The binder covers a mostly helical surface of an XRE family plasmid maintenance system antidote protein from Burkholderiaceae. Nonpolar side chains lie there among acidic and basic ones, beside a short loop containing two glycines.

Target sequence: MAQMFNPPHPGAALREDILPALGLSVTEAAEQLGVSRVALSRVLNEHAAISPEMALRLEAWLGVERGGRADVWLAEQRAYDLWQARQRGVSDVQRAPLEPEHA

Starting nanobody (VHH): EVQLVESGGGVVQPGGSLRLSCAASGFFLVLFTMSWVRQAPGKGPEWVSSIRQLSKYKLYADSVKGRFTISRDNSKNTLYLQMNSLRPEDTALYYCARDDYYGSPGDYDVSSQGTLVTVSS

The predicted pose of the binder on its target:
């Protein structure tokens, strides 16, 4: 599996592609999705992750026949989040032992 | 109704260029991994290139890297394959396909009929 370099936040597709194609404002889309305008705006501006609940709302909103399955939204959000986390790195992690140290 | 309609095939000399187009209806291209596949006479299908759902991440078969470029224009819901430095071995029927999210890699749930590209002097 090829490693994805700097994968985009999936909210970008909603902002740049889906809302324009549907001819919807952020307010209208939030109403249809049943979320607050602020909650949707944070996703569109890449300040919040697409949650499992939001992914289910997007799936129901678009219909799976047009795309937007919840699994797809979550997979792309996971790729973004993991790449961002790798850039920050983690510290203070001890390598787990190869064998138990205690019984 | 979900449909993929391709165009842009033809006859070209070695070293030439062609651009294939694939217009989608009934779904949003950006929400699927989209692929170009080719089939030379008497051979099985060969994967050429893909563009990943919800991203601009692109993959190419080794045989076409550096010569072919996949792209997507979401405002026109259209997929493209720019083919440069064409060789006789690129001669094939080219079609675009939508990846089946539930299927194995290389499983497609919608495909276009295909457009013939012939590279000969």

Numbering runs sequentially along each chain, without an antibody scheme. All structures and binding effects described here are computed predictions, not laboratory measurements. Each round changes the baseline, the best design so far, which is initially the starting nanobody.

What does p.Leu31Gln do in CDR1, the binder's first binding loop? It brings a large predicted loss. Leu31 rests against target Ile18, Gly67, Gly68 and Trp73, whereas the variant cannot be placed reliably. A polar amide probably suits this nonpolar site poorly, because burial takes away its hydrogen bonds to water. The baseline stands.

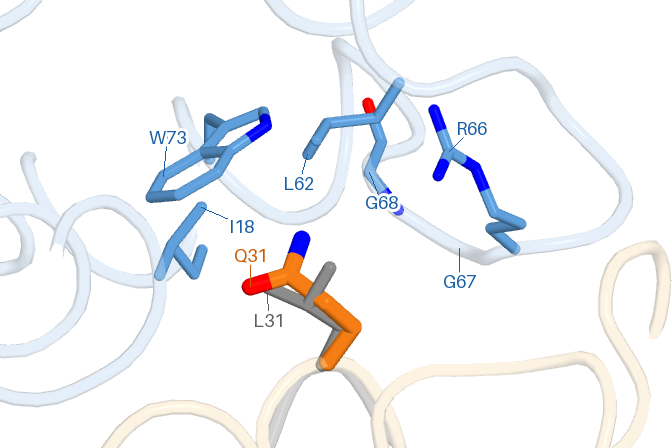
The p.Leu31Gln site, with the old side chain gray, the new one orange, and target residues including Ile18, Gly67 and Trp73 blue. In every panel, a dashed line is a polar contact in that particular model; the text counts only contacts that most of the models share.

How do p.Arg52Glu and p.Tyr57Arg fare together in CDR2? They are predicted to boost binding and enter the baseline. Arg52 touches target Met4 and forms a salt bridge with Glu76, while Glu52 has no lasting partner. Tyr57 meets target Met4 and the Gln3 backbone, while Arg57 lies against target Phe5. Binder Gln53 also stops packing against target Glu76. These contacts do not explain the gain, and neither change can be credited alone.

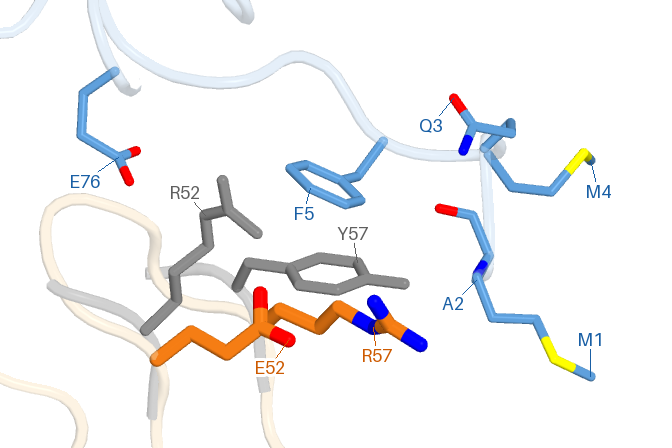
The p.Arg52Glu and p.Tyr57Arg sites with target Gln3, Met4, Phe5 and Glu76.

What follows from p.Gly26Gln, p.Leu54Glu, p.Tyr101Ile and p.Tyr102Met, spread over all three loops? The variant scores far below the baseline and is dropped. In the baseline, Leu54 touches target Val72 and Glu76, and the CDR3 tyrosines cover target Arg69, Asp71 and Val72. No dependable arrangement remains. Placing an acid beside target Glu76 or removing the rings could each be responsible.

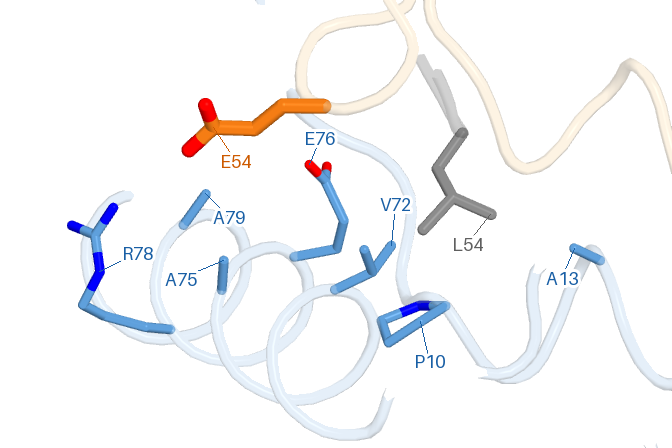
The p.Leu54Glu change, overlaid on the earlier design's pose, near target Val72 and Glu76.

What about p.Arg98Tyr, at the base of CDR3? It is predicted to diminish binding and is not kept. Arg98 donates a hydrogen bond to the backbone of target Glu65, which the stiffer tyrosine apparently cannot reproduce. The bond from binder Tyr102 to target Asp71 also disappears.

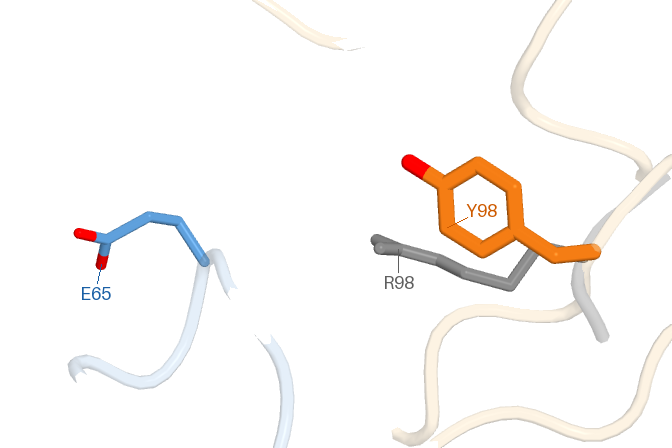
The p.Arg98Tyr change beside target Glu65.

How does p.Asp107Ser, further along CDR3, compare? Predicted binding is essentially unchanged, so the baseline stays. Neither side chain engages the target consistently, suggesting that this charge matters little.

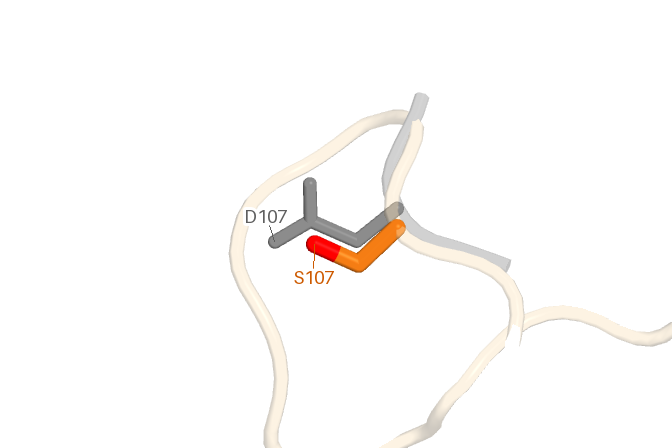
The p.Asp107Ser site, with no target residue close enough to draw.

What comes of combining p.Leu31His, p.Glu52Met, p.Gln53Phe and p.Leu54Trp? A large predicted loss rules the set out. With no trustworthy placement, the variant offers no counterpart to Leu31's nonpolar contacts or Gln53's hydrogen bond to target Glu76. Histidine may repeat the polarity problem at binder position 31, though the bulkier CDR2 could also contribute.

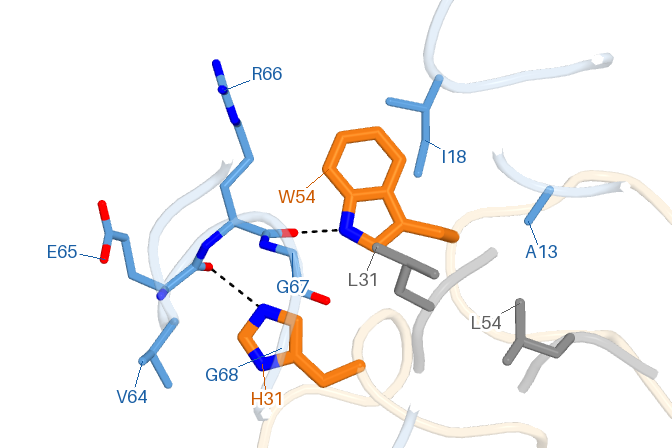
The p.Leu31His and p.Leu54Trp changes with target Ala13, Ile18 and Gly67.

Suppose CDR1 takes p.Gly26Gln, p.Phe27Asp, p.Phe28Met and p.Leu31Asn: what happens? The design scores far below the baseline and is discarded. Both binder phenylalanines lean on target Arg66, and Phe28 also reaches target Ile18 and Leu22 while making a backbone hydrogen bond to Arg66. The variant has no convincing fit, plausibly because the loop loses so much nonpolar surface.

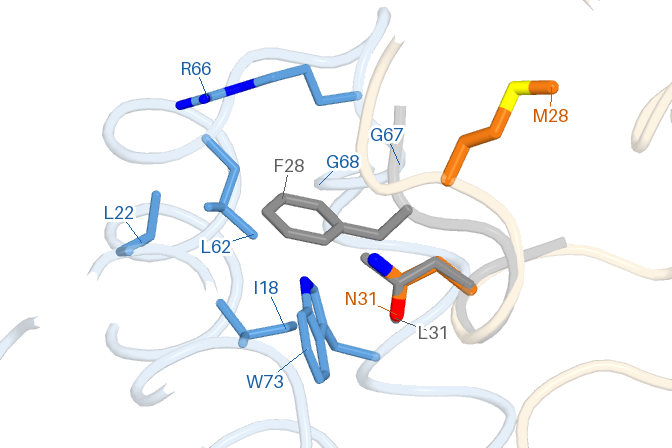
The p.Leu31Asn and p.Phe28Met changes, overlaid on the earlier design's pose, near target Ile18, Leu22 and Arg66.

Where do p.Phe28Leu, p.Val30Tyr, p.Ser55Asn and p.Tyr102Gln lead? They give a large predicted loss, and none is retained. In the baseline, Val30 skims target Ala13 and Asp17, Ser55 meets target Pro8, and Phe28 and Tyr102 lay rings against the surface. The variant's position is uncertain, so the cost of removing rings cannot be separated from that of adding bulk.

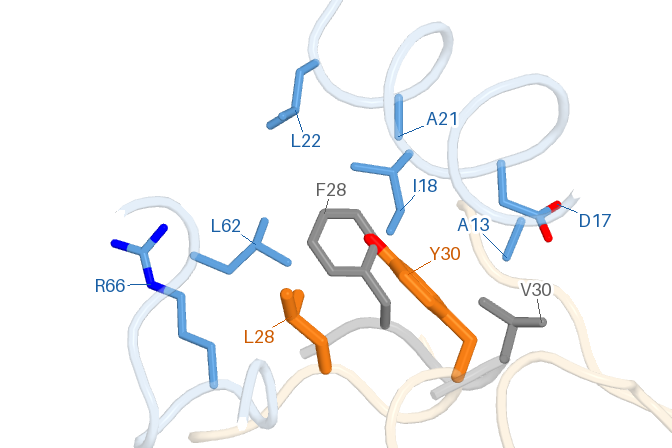
The p.Phe28Leu and p.Val30Tyr changes with target Ala13, Asp17, Ile18 and Leu22.

How does the binder respond to p.Arg98Leu? It scores below the baseline, so arginine stays. Leucine's side chain cannot donate the hydrogen bond to the target Glu65 backbone and finds no other stable contact. Together with the tyrosine result, this suggests a need for a long, flexible donor.

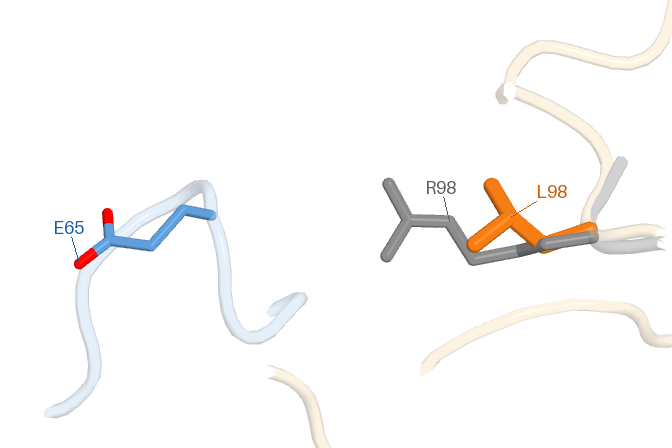
The p.Arg98Leu change beside target Glu65.

What does a round with p.Phe28Tyr, p.Glu52Ile, p.Arg57His and p.Tyr102Gly bring? The set is predicted to diminish binding greatly, and the baseline is unchanged. Beforehand, Phe28 sits against target Ile18, Leu22 and Arg66, Arg57 touches target Phe5, and Tyr102 covers target Arg69 and Asp71, with a hydrogen bond to the latter. Afterward, the binder has no well-defined position. An added hydroxyl may suit Phe28's nonpolar site poorly, and glycine removes a ring and may loosen CDR3, but these effects cannot be separated from those of the CDR2 changes.

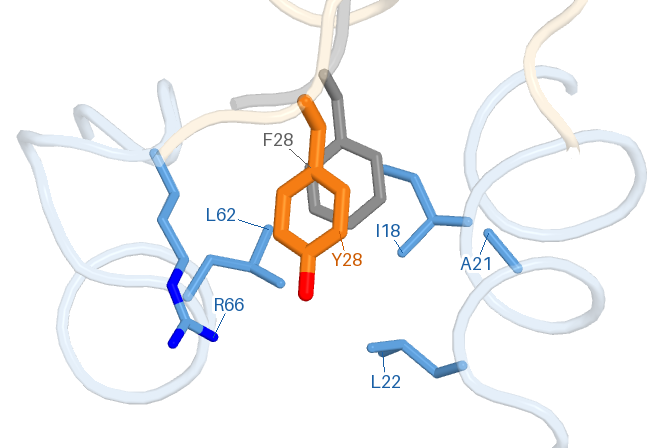
The p.Phe28Tyr change near target Ile18, Leu22 and Arg66.

What is the effect of p.Leu54Phe in CDR2? It yields a predicted gain and joins the baseline. Leucine touches target Val72 and Glu76; phenylalanine keeps these and extends to Pro10, Ala13 and Trp73. The broad ring probably fills the nonpolar space between the helices more fully. Meanwhile, binder Lys56 gains a salt bridge to target Glu76, and binder Ser55 leaves target Pro8.

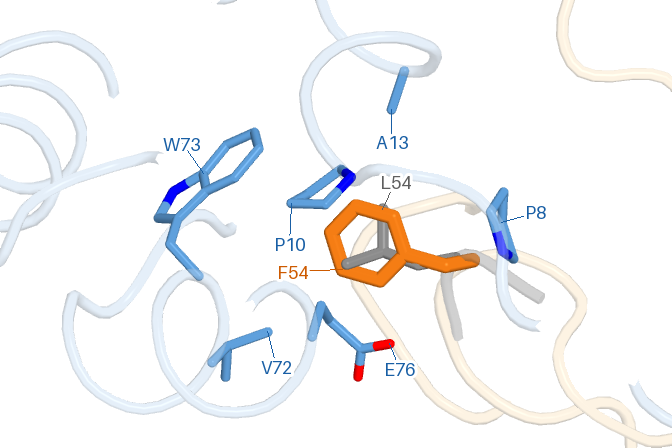
The p.Leu54Phe change among target Pro10, Ala13, Val72, Trp73 and Glu76.

What does nearby p.Glu52Ser do? It is predicted to diminish binding sharply, so glutamate remains. Neither residue holds a contact with the target, although binder Phe54 loses touch with target Val72. The contacts hardly explain so large an effect; Glu52 may act indirectly, through loop shape or charge.

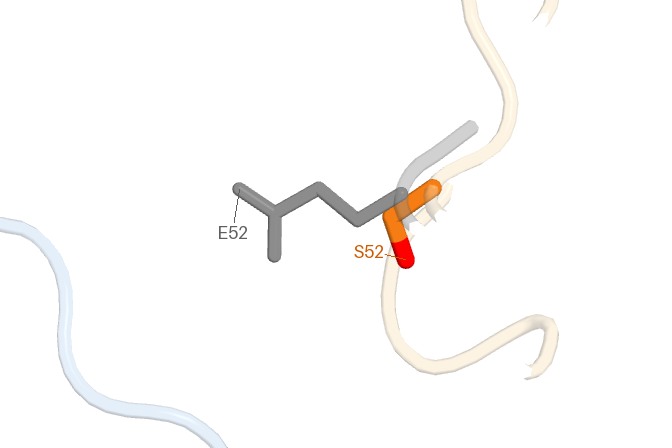
The p.Glu52Ser site, with no target residue within drawing range.

How do p.Phe32Val, p.Gln53Asn, p.Lys56Gly and p.Asp107Ser perform together? They score above the baseline, and all are carried forward. Phe32 lies against target Arg66 and Gly67, while Val32 only grazes Gly67. Asn53 lacks Gln53's hydrogen bond to target Glu76, and Gly56 gives up both the salt bridge to that residue and contact with target Phe5. Ser107 stays off the interface. Lost contacts do not explain a gain; smaller side chains might let the loops settle better, but no single change earns the credit.

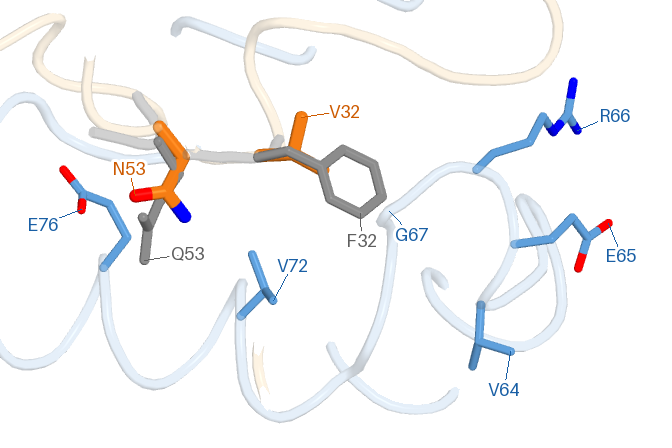
The p.Phe32Val and p.Gln53Asn changes with target Arg66, Gly67, Val72 and Glu76.

What results from p.Arg98His? A predicted loss leaves the baseline in place. Histidine, probably too short, misses the target Glu65 backbone. Binder Tyr101 also loses its packing against target Asp71, and Tyr102 its hydrogen bond there, hinting that Arg98 helps position CDR3.

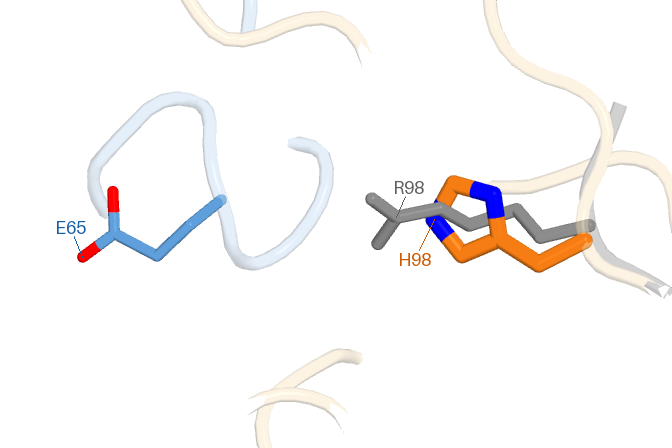
The p.Arg98His change beside target Glu65.

What happens with p.Asn53Gln and p.Lys58Thr in the CDR2 region? The pair scores about level with the baseline and is not adopted. Gln53 recovers its hydrogen bond to target Glu76, while binder position 58 has no regular partner either way. The bond may merely replace ones made with water.

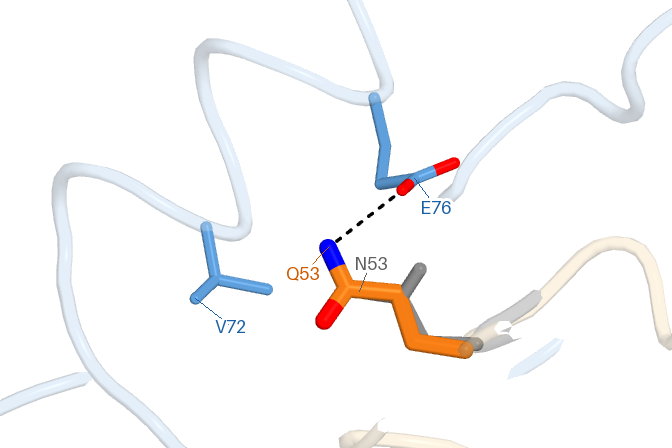
The p.Asn53Gln change near target Val72 and Glu76.

How do p.Phe28Leu and p.Phe54Met turn out? They are predicted to diminish binding greatly and are rejected. Leu28 touches target Ile18 and Ala21 but loses Leu22 and Arg66, including the backbone hydrogen bond. Met54 keeps most of the ring's partners but loses target Val72. Binder Leu31 gains target Leu62 and Gly68, while binder Val30 leaves target Ala13. Both replacements are nonpolar, so aromatic shape probably matters at one or both sites.

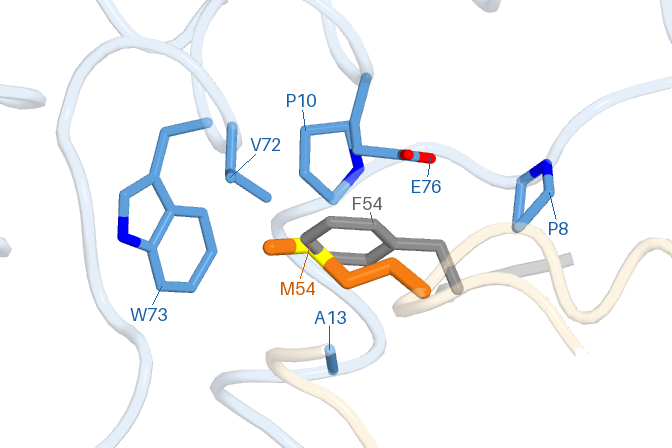
The p.Phe54Met change among target Pro10, Ala13, Val72 and Trp73.

What does p.Gly26Asp do at the start of CDR1? It makes no appreciable predicted difference, and glycine stays. Both residues only brush target Glu65 and Arg66, so the added acid apparently finds little to gain or lose at this rim.

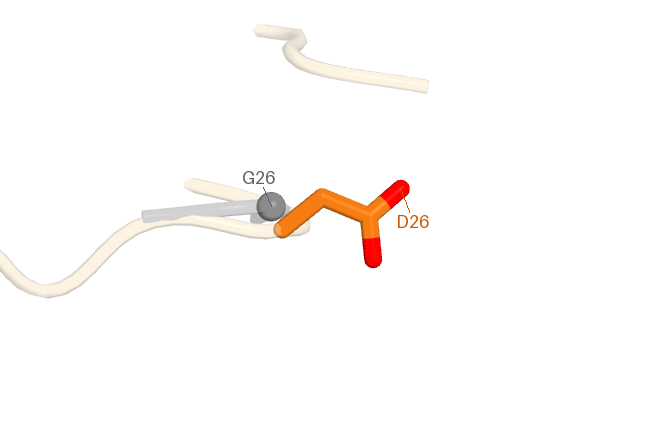
The p.Gly26Asp site, with no target residue near enough to show.

What is the verdict on p.Phe27Asp, p.Leu31Tyr, p.Asn53His and p.Tyr101Lys? The set scores far below the baseline and is set aside. In the baseline, Phe27 meets target Arg66, Leu31 nestles against target Ile18, Gly67 and Trp73, and Tyr101 spans target Arg69, Asp71 and Val72. The variant cannot be positioned with confidence. Tyrosine may be too large or polar for Leu31's site, and exchanging rings for charges may add to the cost.

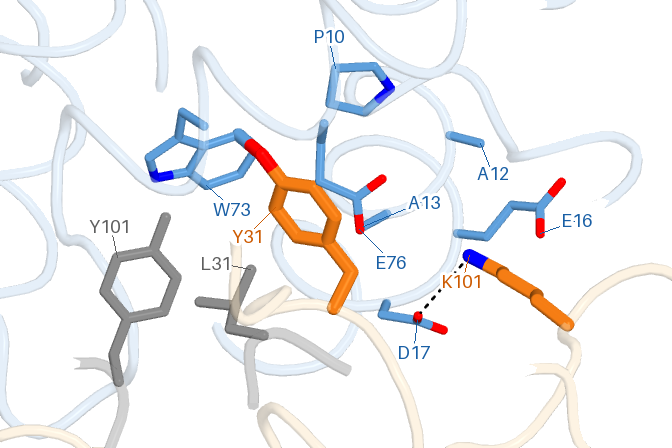
The p.Leu31Tyr and p.Tyr101Lys changes with target Ala13, Asp17, Trp73 and Glu76.

What of p.Gly26Leu, p.Phe28Asp, p.Glu52Trp and p.Phe54Asp? The predicted loss is large, and the baseline holds. No reliable complex emerges. Short acids replace the rings facing target Ile18 and Leu22 on one side and Pro10 and Trp73 on the other, where burying charge is probably costly. Losing binder Glu52 may hurt as well.

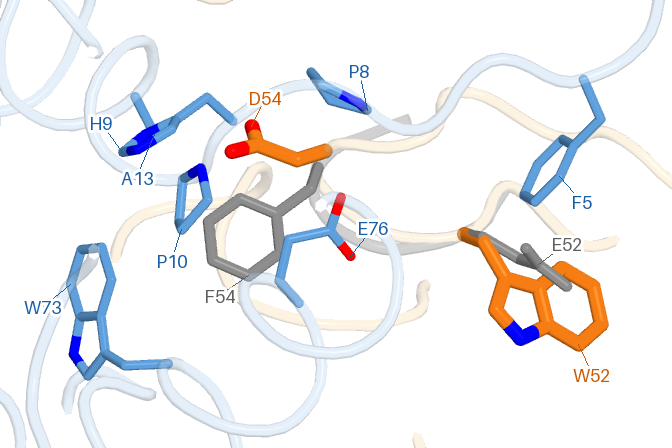
The p.Phe54Asp and p.Glu52Trp changes, overlaid on the earlier design's pose, near target Phe5, Pro10, Trp73 and Glu76.

The best design overall carries p.Phe32Val, p.Arg52Glu, p.Gln53Asn, p.Leu54Phe, p.Lys56Gly, p.Tyr57Arg and p.Asp107Ser, for a large predicted gain over the start.

Final sequence: EVQLVESGGGVVQPGGSLRLSCAASGFFLVLVTMSWVRQAPGKGPEWVSSIENFSGRKLYADSVKGRFTISRDNSKNTLYLQMNSLRPEDTALYYCARDDYYGSPGSYDVSSQGTLVTVSS

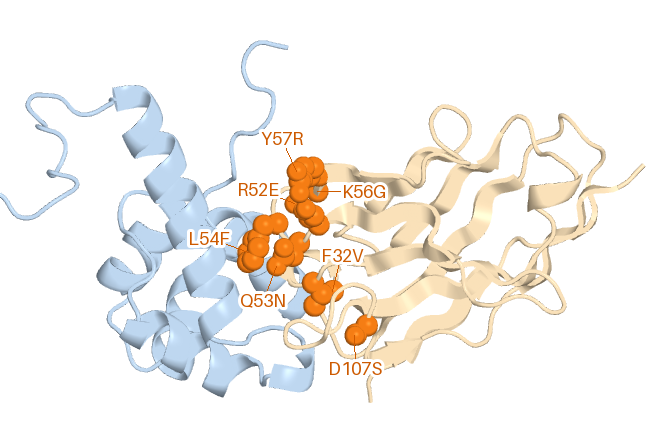
The whole final complex, with the target pale blue, the binder pale orange, and side chains that differ from the start as orange spheres.

Against this target, the predictions favor well-fitted nonpolar side chains at the center. Binder Phe28 covers target Ile18, Leu22 and Arg66, Leu31 fits against target Ile18, Gly67 and Trp73, and Phe54 reaches from target Pro10 and Ala13 to Val72 and Trp73. They also favor Arg98 for its bond to the target Glu65 backbone, and Glu52 over serine despite its lack of direct contact. Binder Phe27, Tyr101 and Tyr102 supply rings over target Arg66, Arg69 and Asp71, although they, like Phe28, are changed only in combinations.

The predictions argue against polar or charged replacements in the nonpolar center, against removing its rings, and against tyrosine, leucine or histidine in place of Arg98. Binder positions 26 and 107 appear more tolerant, and hydrogen bonds or salt bridges to target Glu76 seem dispensable.